The starting design was a nanobody of 122 residues, directed against a ribose-phosphate diphosphokinase sequence from an ecdysozoan. All structures and effects on binding described here were computed, and none was measured.

Target sequence: GFFDIPVDNLYAEPAVLKWIKENIPEWRNSIIVSPDAGGAKRVTSIADRLNVEFALIHKERKKANEVSSMVLVGDVKDRVAILVDDMADTCGTICHAAEKLMDAGATKVYAILTHGIFSGPAISRINNACFEAVVVTNTIPQDGHMRDCPKIQINMEHFLSIG

Starting nanobody: QVQLQESGGGLVQAGGSLRLSCAAAGRTSGIIMVGWFRQAPGKEREFVGTMLWRSRSTYYADSVKGRFIISRDNAKNTVYLQMNSLKPEDTAVYYCAALSMDGDTDEEYDYWGQGTQVTVSS

Structure prediction before any mutation:
């Protein structure tokens, strides 16, 4: 066994579940969404704990030099879509995912991220995107980001590392 | 871990239909999604379609949309690929693949079957 546990493991699932239940009144009518196939296991675990469904977004490249498209697998119509991911830096992917979810009929879109680096065009992209909120930890200072983007909120339920 | 076995392949005339089965065994309670792929001789493996295990939501490649249907049996750990209006271009070895909670690869699917041959004659 391990004597130390990474901070990400302690924070991620329990803190995400608590935040959702406390801050999204319609959470029982939600769908948990991974913005890529790599996050499918994390999203499935969260959806199971909440007894809701999950959906997956992945990129499809049709041929060389052609613009890839995002493909949504799962029915988000009339549900609150909750994107869950490890981190976001310039936020192109999560903002495109939010647009796709709204176009597919989601009523609201949240993003819940462990780390919000938010460099470059990230703040401009989030301000112009259709997020109800973008929730992050304070593992990276967020005061400037929150001043420039009211959609960004801090999840105060993160846990300390044991090891 | 999950073991996958395809069956139902064979020879069929153009315009005909064929149903493939993908039987899952082992630790199947963790399956997240099942996909179908195909590979013709001398060509790269091609995505056919996928189904999310719990919701049964599906997505299909353009080349098979409207002709192929993915489903699964409520009582069995078996996924089906119903192939209708078959064309000679559908001739390939067909594989099923699964993403599971207990897999640890960095690929989109963790487990692959050995494949079943489909041959569509004109």
């Amino acid at each position: 066994g391990f004597f130390d546990i990474p901070v990400d493991n302690l924070y991620a699932e329990p803190a995400v579940l608590k935040w959702i239940k406390e801050n999204i009144p319609e959470w029982r009518n939600s769908i948990i969404v991974s913005p890529d196939a790599g996050g499918a296991k994390r999203v499935t675990s969260i959806a199971d704990r909440l007894n809701v469904e999950f959906a997956l977004i992945h990129k499809e490249r049709k041929k060389a030099n052609e613009v890839s498209s995002m493909v949504l697998v799962g029915d988000v119509k009339d549900r609150v879509a909750i994107l869950v991911d490890d981190m976001a830096d310039t936020c192109g992917t999560i903002c495109h995912a939010a647009e796709k979810l709204m176009d597919a009929g989601a009523t609201k879109v949240y993003a819940i991220l462990t780390h919000g680096i938010f460099s470059g065009p990230a703040i401009s992209r989030i301000n112009n995107a259709c997020f109800e909120a973008v929730v992050v930890t304070n593992t990276i200072p967020q005061d400037g980001h929150m001043r420039d983007c009211p959609k960004i909120q801090i999840n105060m339920e993160h846990f300390l590392s044991i090891g | 871990q999950v073991q996958l076995q395809e069956s139902g392949g064979g020879l069929v005339q153009a315009g005909g239909s064929l149903r493939l089965s993908c039987a899952a065994a082992g630790r199947t309670s963790g399956i997240i999604m099942v996909g179908w792929f195909r590979q013709a001789p001398g060509k790269e493996r091609e995505f056919v379609g996928t189904m999310l295990w719990r919701s049964r939501s599906t997505y299909y490649a353009d080349s098979v949309k409207g002709r192929f249907i993915i489903s699964r049996d409520n009582a069995k750990n078996t996924v089906y690929l119903q192939m209708n209006s078959l064309k000679p271009e559908d001739t390939a070895v067909y594989y099923c693949a699964a993403l599971s909670m207990d897999g640890d690869t960095d690929e989109e699917y963790d487990y692959w079957g050995q494949g079943t041959q489909v041959t569509v004659s004109s």

With residues numbered sequentially along each chain, the binder's CDR1 residues Ile32 and Met33 and CDR2 residues Leu52 and Tyr59 covered a largely nonpolar patch on the target's strands, formed by Phe54, Leu56, Val71 and Val73. CDR3 lay against a target helix, gathering around Lys41. Salt bridges joined the binder's Arg54 to the target's Asp48 and Glu53, its Asp62 to Lys62, and its Asp110 to Lys41. Each variant was made from the best design so far and compared with it.

The first change was Ile32→Leu, where the isoleucine had touched the target's Lys41, Thr44 and Phe54. The predicted hold of the binder on the target was essentially unchanged. Leucine kept the first two contacts and exchanged Phe54 for Ala40, apparently an even trade between similar hydrophobic side chains. The starting design was retained.

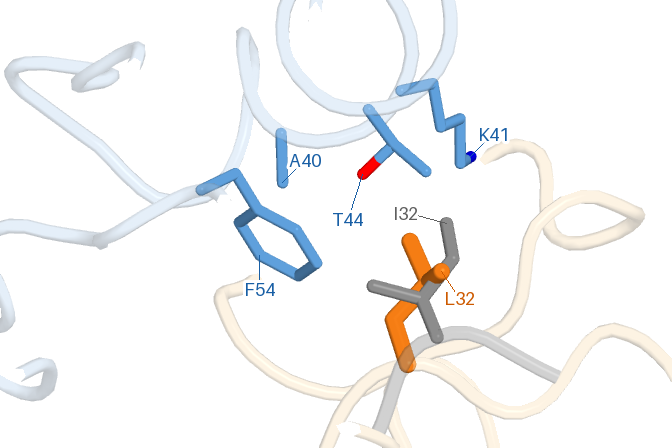
Ile32→Leu beside the target's Ala40, Lys41, Thr44 and Phe54, with the old side chain gray, the new one orange and target residues blue. These views use one predicted model apiece and draw its polar contacts as dashes; the text follows the consensus of the predictions, so the two can differ.

The same change was then combined with two others in Ile32→Leu + Thr58→Ala + Thr105→His. Thr58 in CDR2 had only grazed the target's Val73, and Thr105 in CDR3 had no lasting contact. The combination rendered the binder more potent in the prediction and became the best design so far. Leu32 met the target's Ala40 and Thr44, Ala58 made no stable contact, and His105 brushed Gly38. Since Leu32 alone had been neutral, the gain probably required at least one of the other changes, although their sparse contacts did not explain it.

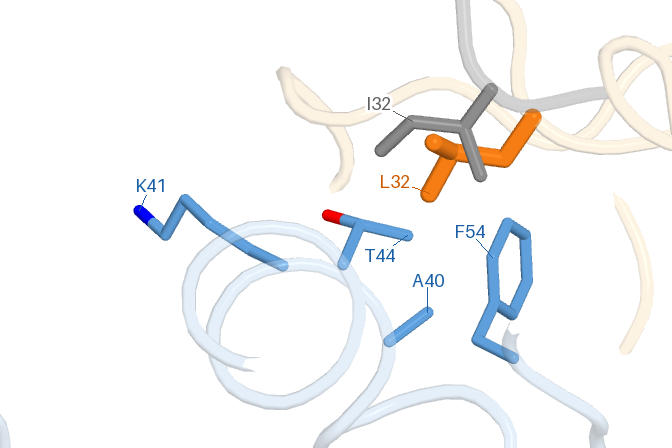
Ile32→Leu with the target's Ala40, Lys41, Thr44 and Phe54.

Ser57→Ile replaced a small CDR2 residue that rested against the target's Gly74. It was predicted to reduce affinity. Isoleucine touched both Gly74 and Asp75, so the added contact may have been an unfavorable one, placing a bulky hydrocarbon beside a charged loop residue.

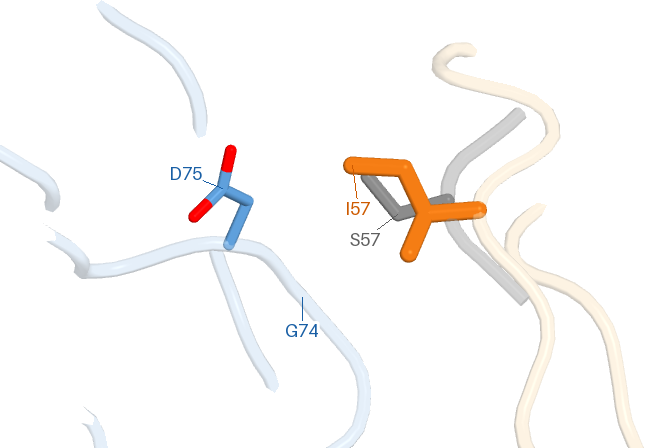
Ser57→Ile beside the target's Gly74 and Asp75.

Leu32→Val + Leu52→Tyr + Tyr59→Trp altered three residues that had contacted, respectively, the target's Ala40 and Thr44, Phe54 and Val73, and Val71. This variant was predicted to bind about as well and was not carried forward. The binder shifted, bringing Val32 to Phe54 and Trp59 to the stretch from Val73 to Asp75, while Tyr52 formed hydrogen bonds to the backbone of Phe54 and Val73. These gains may have been offset by losses, including the salt bridge from the binder's Arg54 to Glu53.

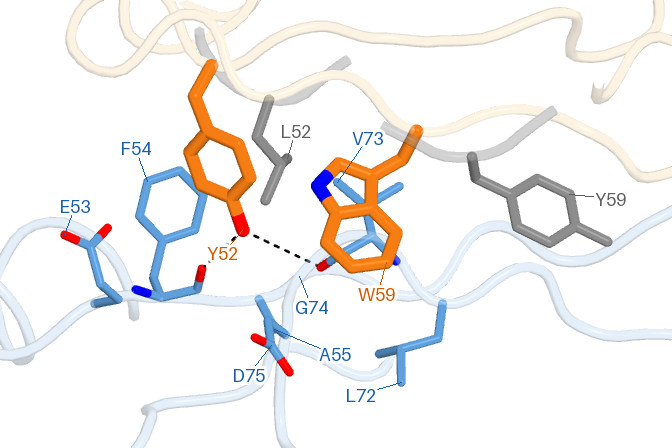
Leu52→Tyr + Tyr59→Trp near the target's Glu53 to Ala55 and Leu72 to Asp75.

Leu52→Ile changed only the branching of the side chain lying on the target's Phe54 and Val73. The modelled hold on the target loosened. Isoleucine reached the same two partners, so the contacts offered no explanation, though branching nearer the backbone may have fitted less well.

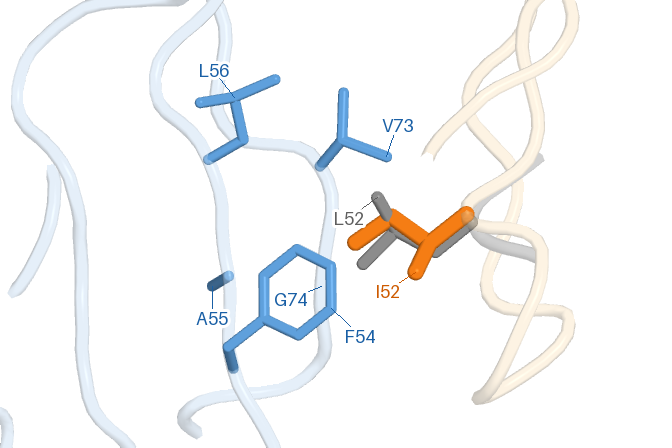
Leu52→Ile with the target's Phe54, Leu56 and Val73.

Tyr59→Trp was next tested alone, enlarging the ring that touched the target's Val71. It rendered the binder far less potent in the prediction, and no reliable binding arrangement emerged. Tryptophan had been tolerated alongside changes at 32 and 52, which suggested that its bulk needed those partners or the accompanying shift.

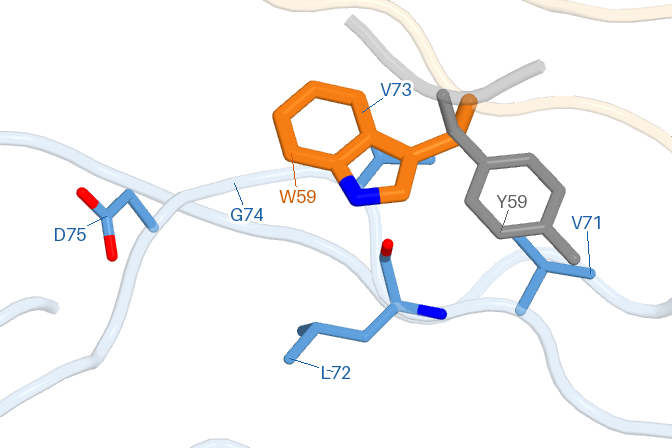
Tyr59→Trp beside the target's Val71 to Asp75.

Leu52→Met returned to the residue contacting the target's Phe54 and Val73. The computed affinity fell sharply, and the binder could not be placed with confidence. Methionine is also hydrophobic but is longer and more flexible, so shape seemed to matter here as well as nonpolar character.

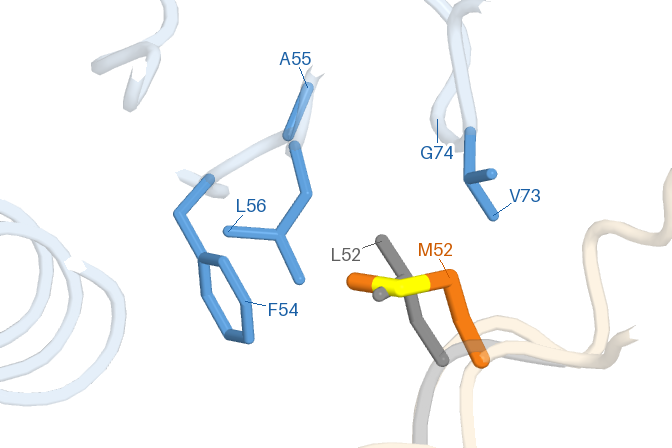
Leu52→Met near the target's Phe54, Leu56 and Val73.

In Leu32→Tyr + Tyr59→Asn + Asp106→Gly, the original residues had touched the target's Ala40 and Thr44, Val71 and, faintly, Gly38. The variant was predicted to bind much worse and had no well-defined position on the target. Crowding at 32, lost nonpolar surface at 59 and a more flexible CDR3 were all possible causes that could not be separated.

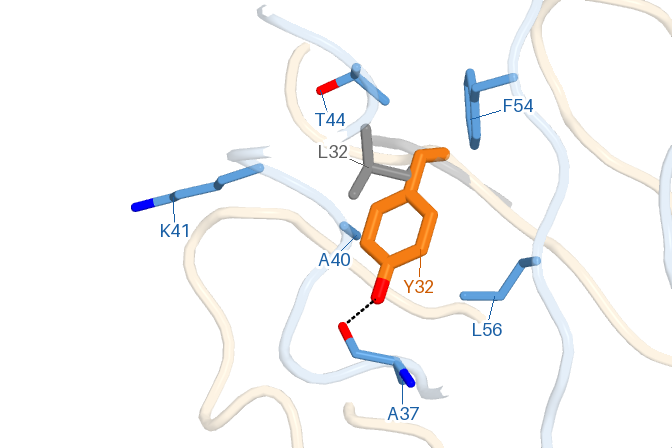
Leu32→Tyr among the target's Ala37, Ala40, Lys41, Thr44, Phe54 and Leu56.

Leu32→Trp + Leu52→Lys + Ser55→Arg replaced the leucine on the target's Ala40 and Thr44, the leucine on Phe54 and Val73, and a CDR2 serine at the edge of Glu53. The predicted hold loosened greatly, leaving no dependable model of the complex. A large ring against the helix or a charge on the nonpolar patch could each have been responsible.

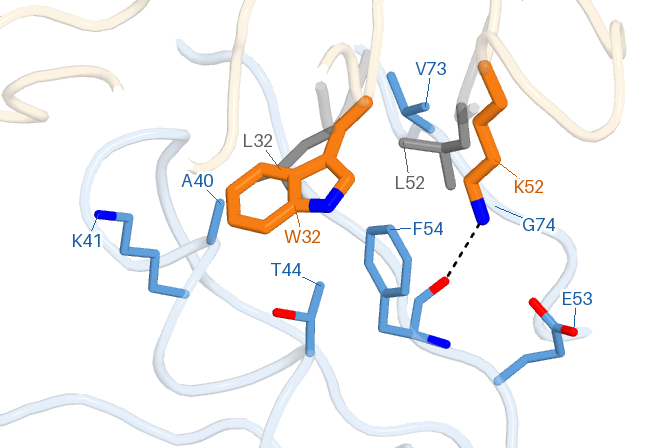
Leu32→Trp + Leu52→Lys near the target's Ala40, Thr44, Phe54 and Val73.

Met33→Lys + Leu52→Glu + Arg54→Phe affected the binder's contacts with the target's Leu56, with Phe54 and Val73, and with the acidic pair Asp48 and Glu53. The modelled binder was far less potent, and its placement was uncertain. The changes brought charges to a hydrophobic surface and removed the charge that had formed salt bridges, plausibly mismatching both regions.

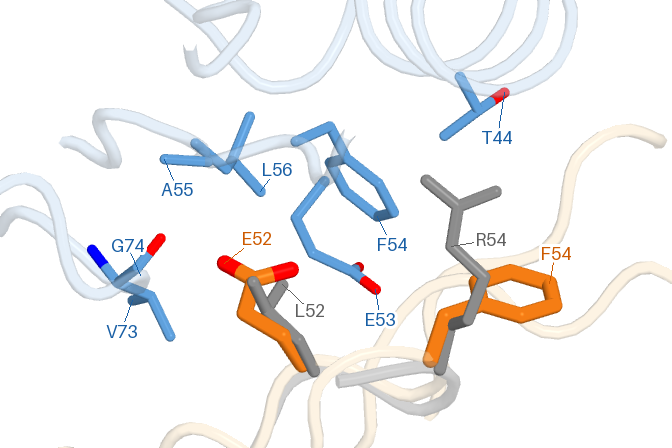
Leu52→Glu + Arg54→Phe laid onto the earlier design's pose, near the target's Thr44, Glu53, Phe54 and Val73.

Leu52→His + His105→Ile + Asp106→Gln paired another substitution over the target's Phe54 and Val73 with changes to two CDR3 residues that skimmed Gly38. A large loss of affinity was predicted, with no settled binding mode. A polar ring at the sensitive position 52 was a likely contributor, although the CDR3 changes could not be excluded.

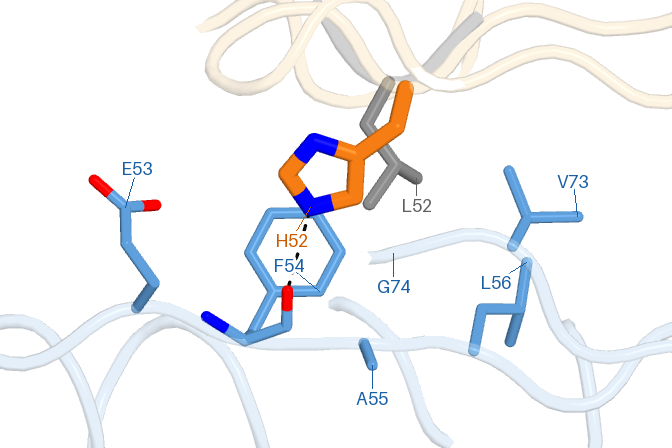
Leu52→His near the target's Glu53, Phe54, Leu56 and Val73.

Tyr59→Arg exchanged the ring on the target's Val71 for a long, positively charged side chain. This variant was predicted to bind better and became the best design so far. Arginine kept Val71, added Val73 and formed a salt bridge with Glu60, while the binder's Leu32 gained contact with Phe54. The site probably suited arginine because its hydrocarbon stem could cover the valines while its tip reached the acid.

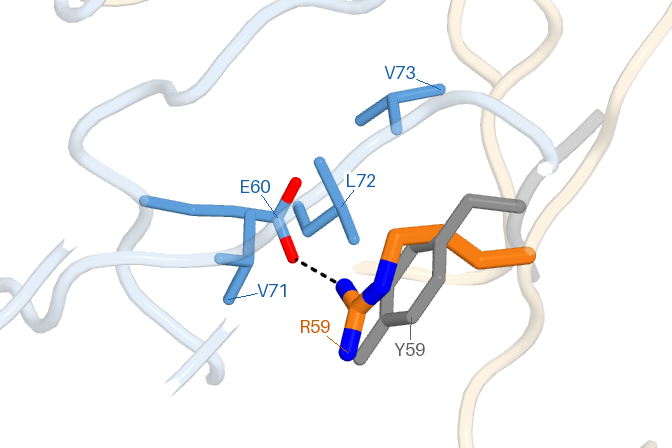
Tyr59→Arg with the target's Glu60, Val71, Leu72 and Val73.

Ser57→Arg introduced the same side chain at the serine beside the target's Gly74. The computed hold on the target loosened. Arg57 formed salt bridges with Glu53 and Asp75 but also approached the target's Arg79. Repulsion may have outweighed the new pairings, although the similar result with isoleucine suggested that this position simply favored a small residue.

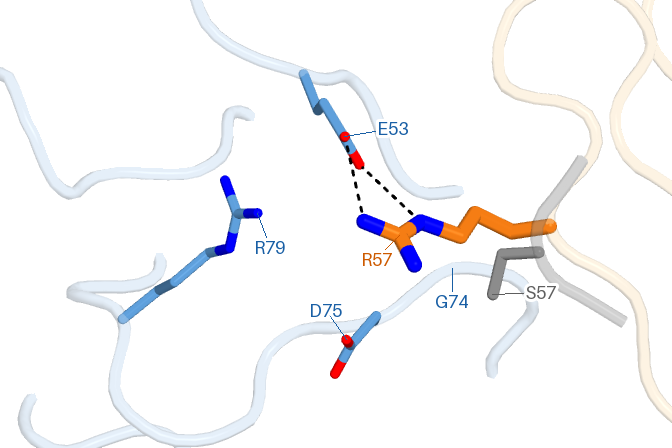
Ser57→Arg among the target's Glu53, Gly74, Asp75 and Arg79.

Met33→Leu + Arg59→Tyr + Met101→Tyr followed. Met33 had contacted the target's Leu56, His58 and Val73, Arg59 had held Glu60 and both valines, and Met101 in CDR3 had lain on Lys41 and Thr44. The combination rendered the binder more potent in the prediction and became the best design so far. Leu33 kept the same partners, Tyr59 retained only Val71, and Tyr101 extended the helix contact to Ala40. The binder's Glu107 also gained a hydrogen bond to the backbone of Ala37, despite nearing the like-charged Asp36. Because tyrosine at 59 had earlier been inferior to arginine, the benefit probably came from position 33, position 101 or both.

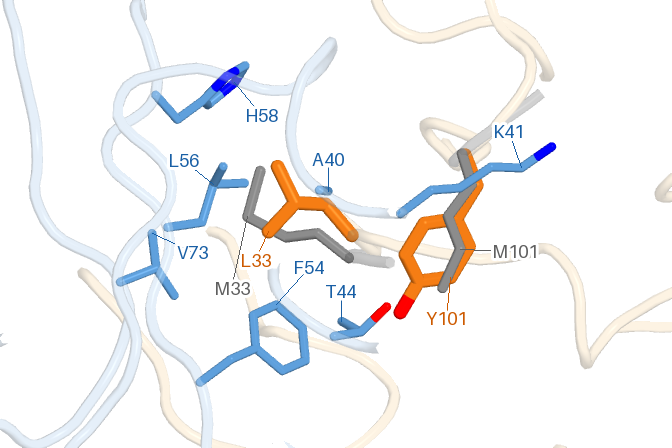
Met33→Leu + Met101→Tyr with the target's Ala40, Lys41, Thr44, Leu56, His58 and Val73.

Leu32→Tyr + Met51→Gln + Ser55→Arg altered a leucine now surrounded by the target's Ala37, Ala40, Phe54 and Leu56, a CDR2 methionine without persistent target contact, and the serine near Glu53. The modelled affinity dropped steeply, and no trustworthy complex was obtained. Tyrosine may have been too large for the space between helix and strand, but its effect was not isolated.

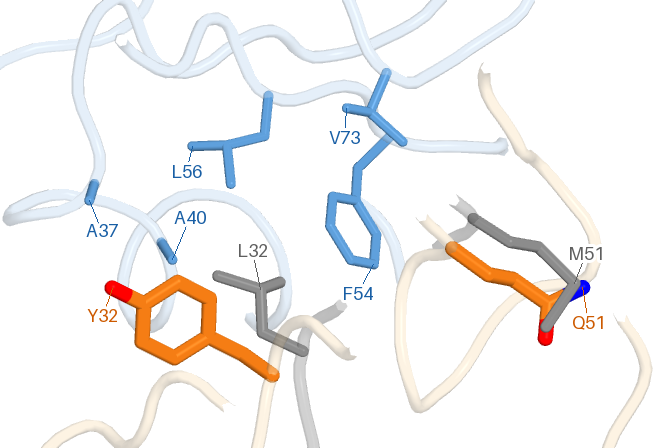
Leu32→Tyr + Met51→Gln near the target's Ala37, Ala40, Phe54, Leu56 and Val73.

Tyr101→Ser removed the ring covering the target's Ala40, Lys41 and Thr44. The variant was predicted to bind worse. Serine reached only Lys41, and the binder's Glu107 lost its hydrogen bonds to Ala37 and His58. The ring therefore seemed both to cover the helix and to help position CDR3.

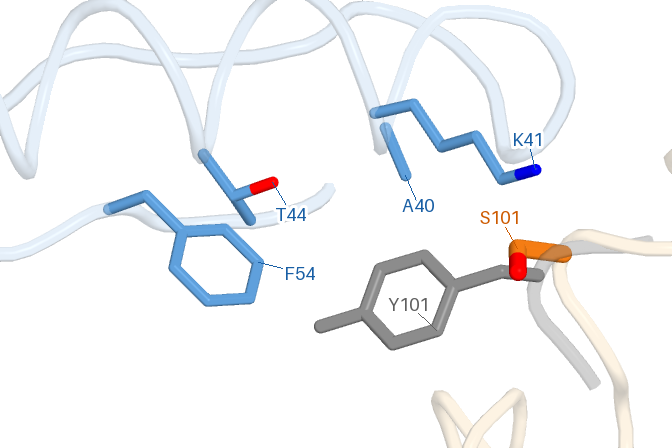
Tyr101→Ser with the target's Ala40, Lys41, Thr44 and Phe54.

Leu32→Trp + Leu33→Gly + Leu52→Val replaced three leucines that all touched the target's Leu56 and together spanned Ala37, Ala40, Phe54, His58 and Val73. The predicted hold loosened greatly, and the binder adopted a different orientation. Trp32 lay on Phe54, Leu56 and Val73, while Gly33 had no stable partner and Val52 only grazed Val73. One large side chain apparently could not replace three medium ones.

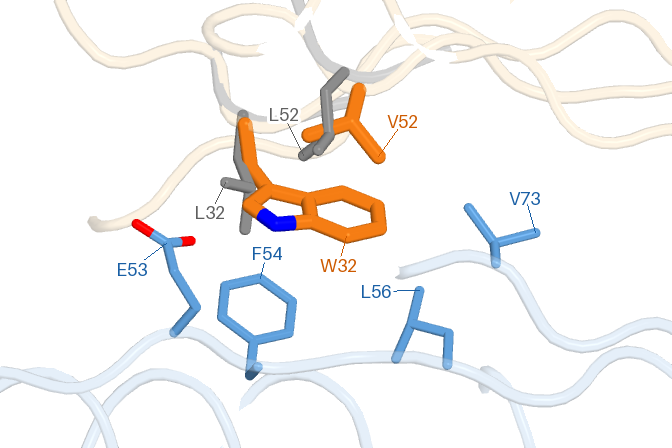
Leu32→Trp + Leu52→Val near the target's Glu53, Phe54, Leu56 and Val73, with the old binder laid onto the new pose.

Leu52→Val + Ser55→Arg + Tyr101→His changed the residues on the target's nonpolar patch, beside Glu53 and over the helix, respectively. The computed binder was far less potent and again sat differently. Arg55 formed a salt bridge with Glu53, but Val52 scarcely reached Val73, and His101 only brushed Lys41 and Thr44. The new charge pair evidently did not make up for the lost packing.

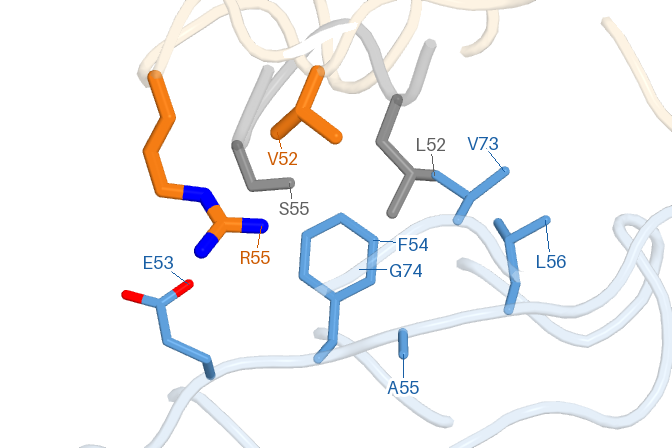
Leu52→Val + Ser55→Arg near the target's Glu53, Phe54, Leu56 and Val73.

The best design overall carried Ile32→Leu + Met33→Leu + Thr58→Ala + Met101→Tyr + Thr105→His. It was predicted to bind far better than the starting design, with a confidently modelled interface.

Final nanobody: QVQLQESGGGLVQAGGSLRLSCAAAGRTSGILLVGWFRQAPGKEREFVGTMLWRSRSAYYADSVKGRFIISRDNAKNTVYLQMNSLKPEDTAVYYCAALSYDGDHDEEYDYWGQGTQVTVSS

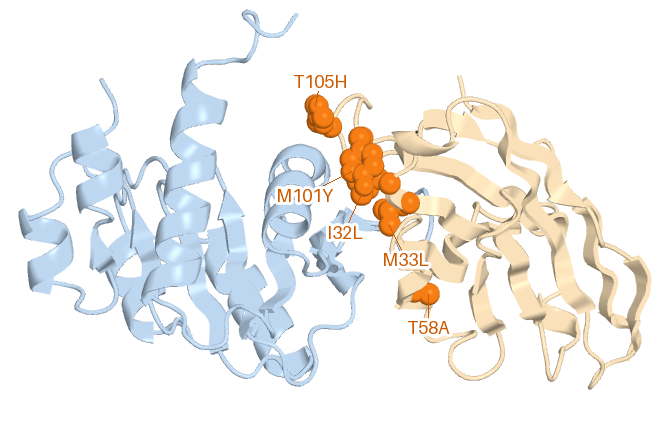
The final complex, with the target pale blue, the binder pale orange and side chains that differ from the start shown as orange spheres.

Taken together, the predictions favored medium-sized hydrophobic side chains over the target's Phe54, Leu56 and Val73, supplied by leucines at binder positions 32, 33 and 52. Position 52 was particularly selective, since even isoleucine and methionine were inferior. They also favored a large residue such as tyrosine at 101 over the helix at Ala40, Lys41 and Thr44, a small one at 57 beside Gly74, and tyrosine or arginine at 59 on Val71, with arginine ahead in the direct comparison. Around this core, the binder's Arg54 and Asp102 paired with the target's Asp48 and Lys41, and framework residues 44 to 47 lay along the target loop from Lys62 to Asn65, although none of these was tested singly.

The predictions argued against bulk at 57 and against tryptophan introduced alone at 59. Large rings at 32, charges at 33 or 52, and shortened side chains on the hydrophobic patch also appeared best avoided, though that evidence came from combined changes. A new salt bridge was not enough in itself, and accompanied a predicted gain only at position 59, where the same side chain also covered nonpolar surface.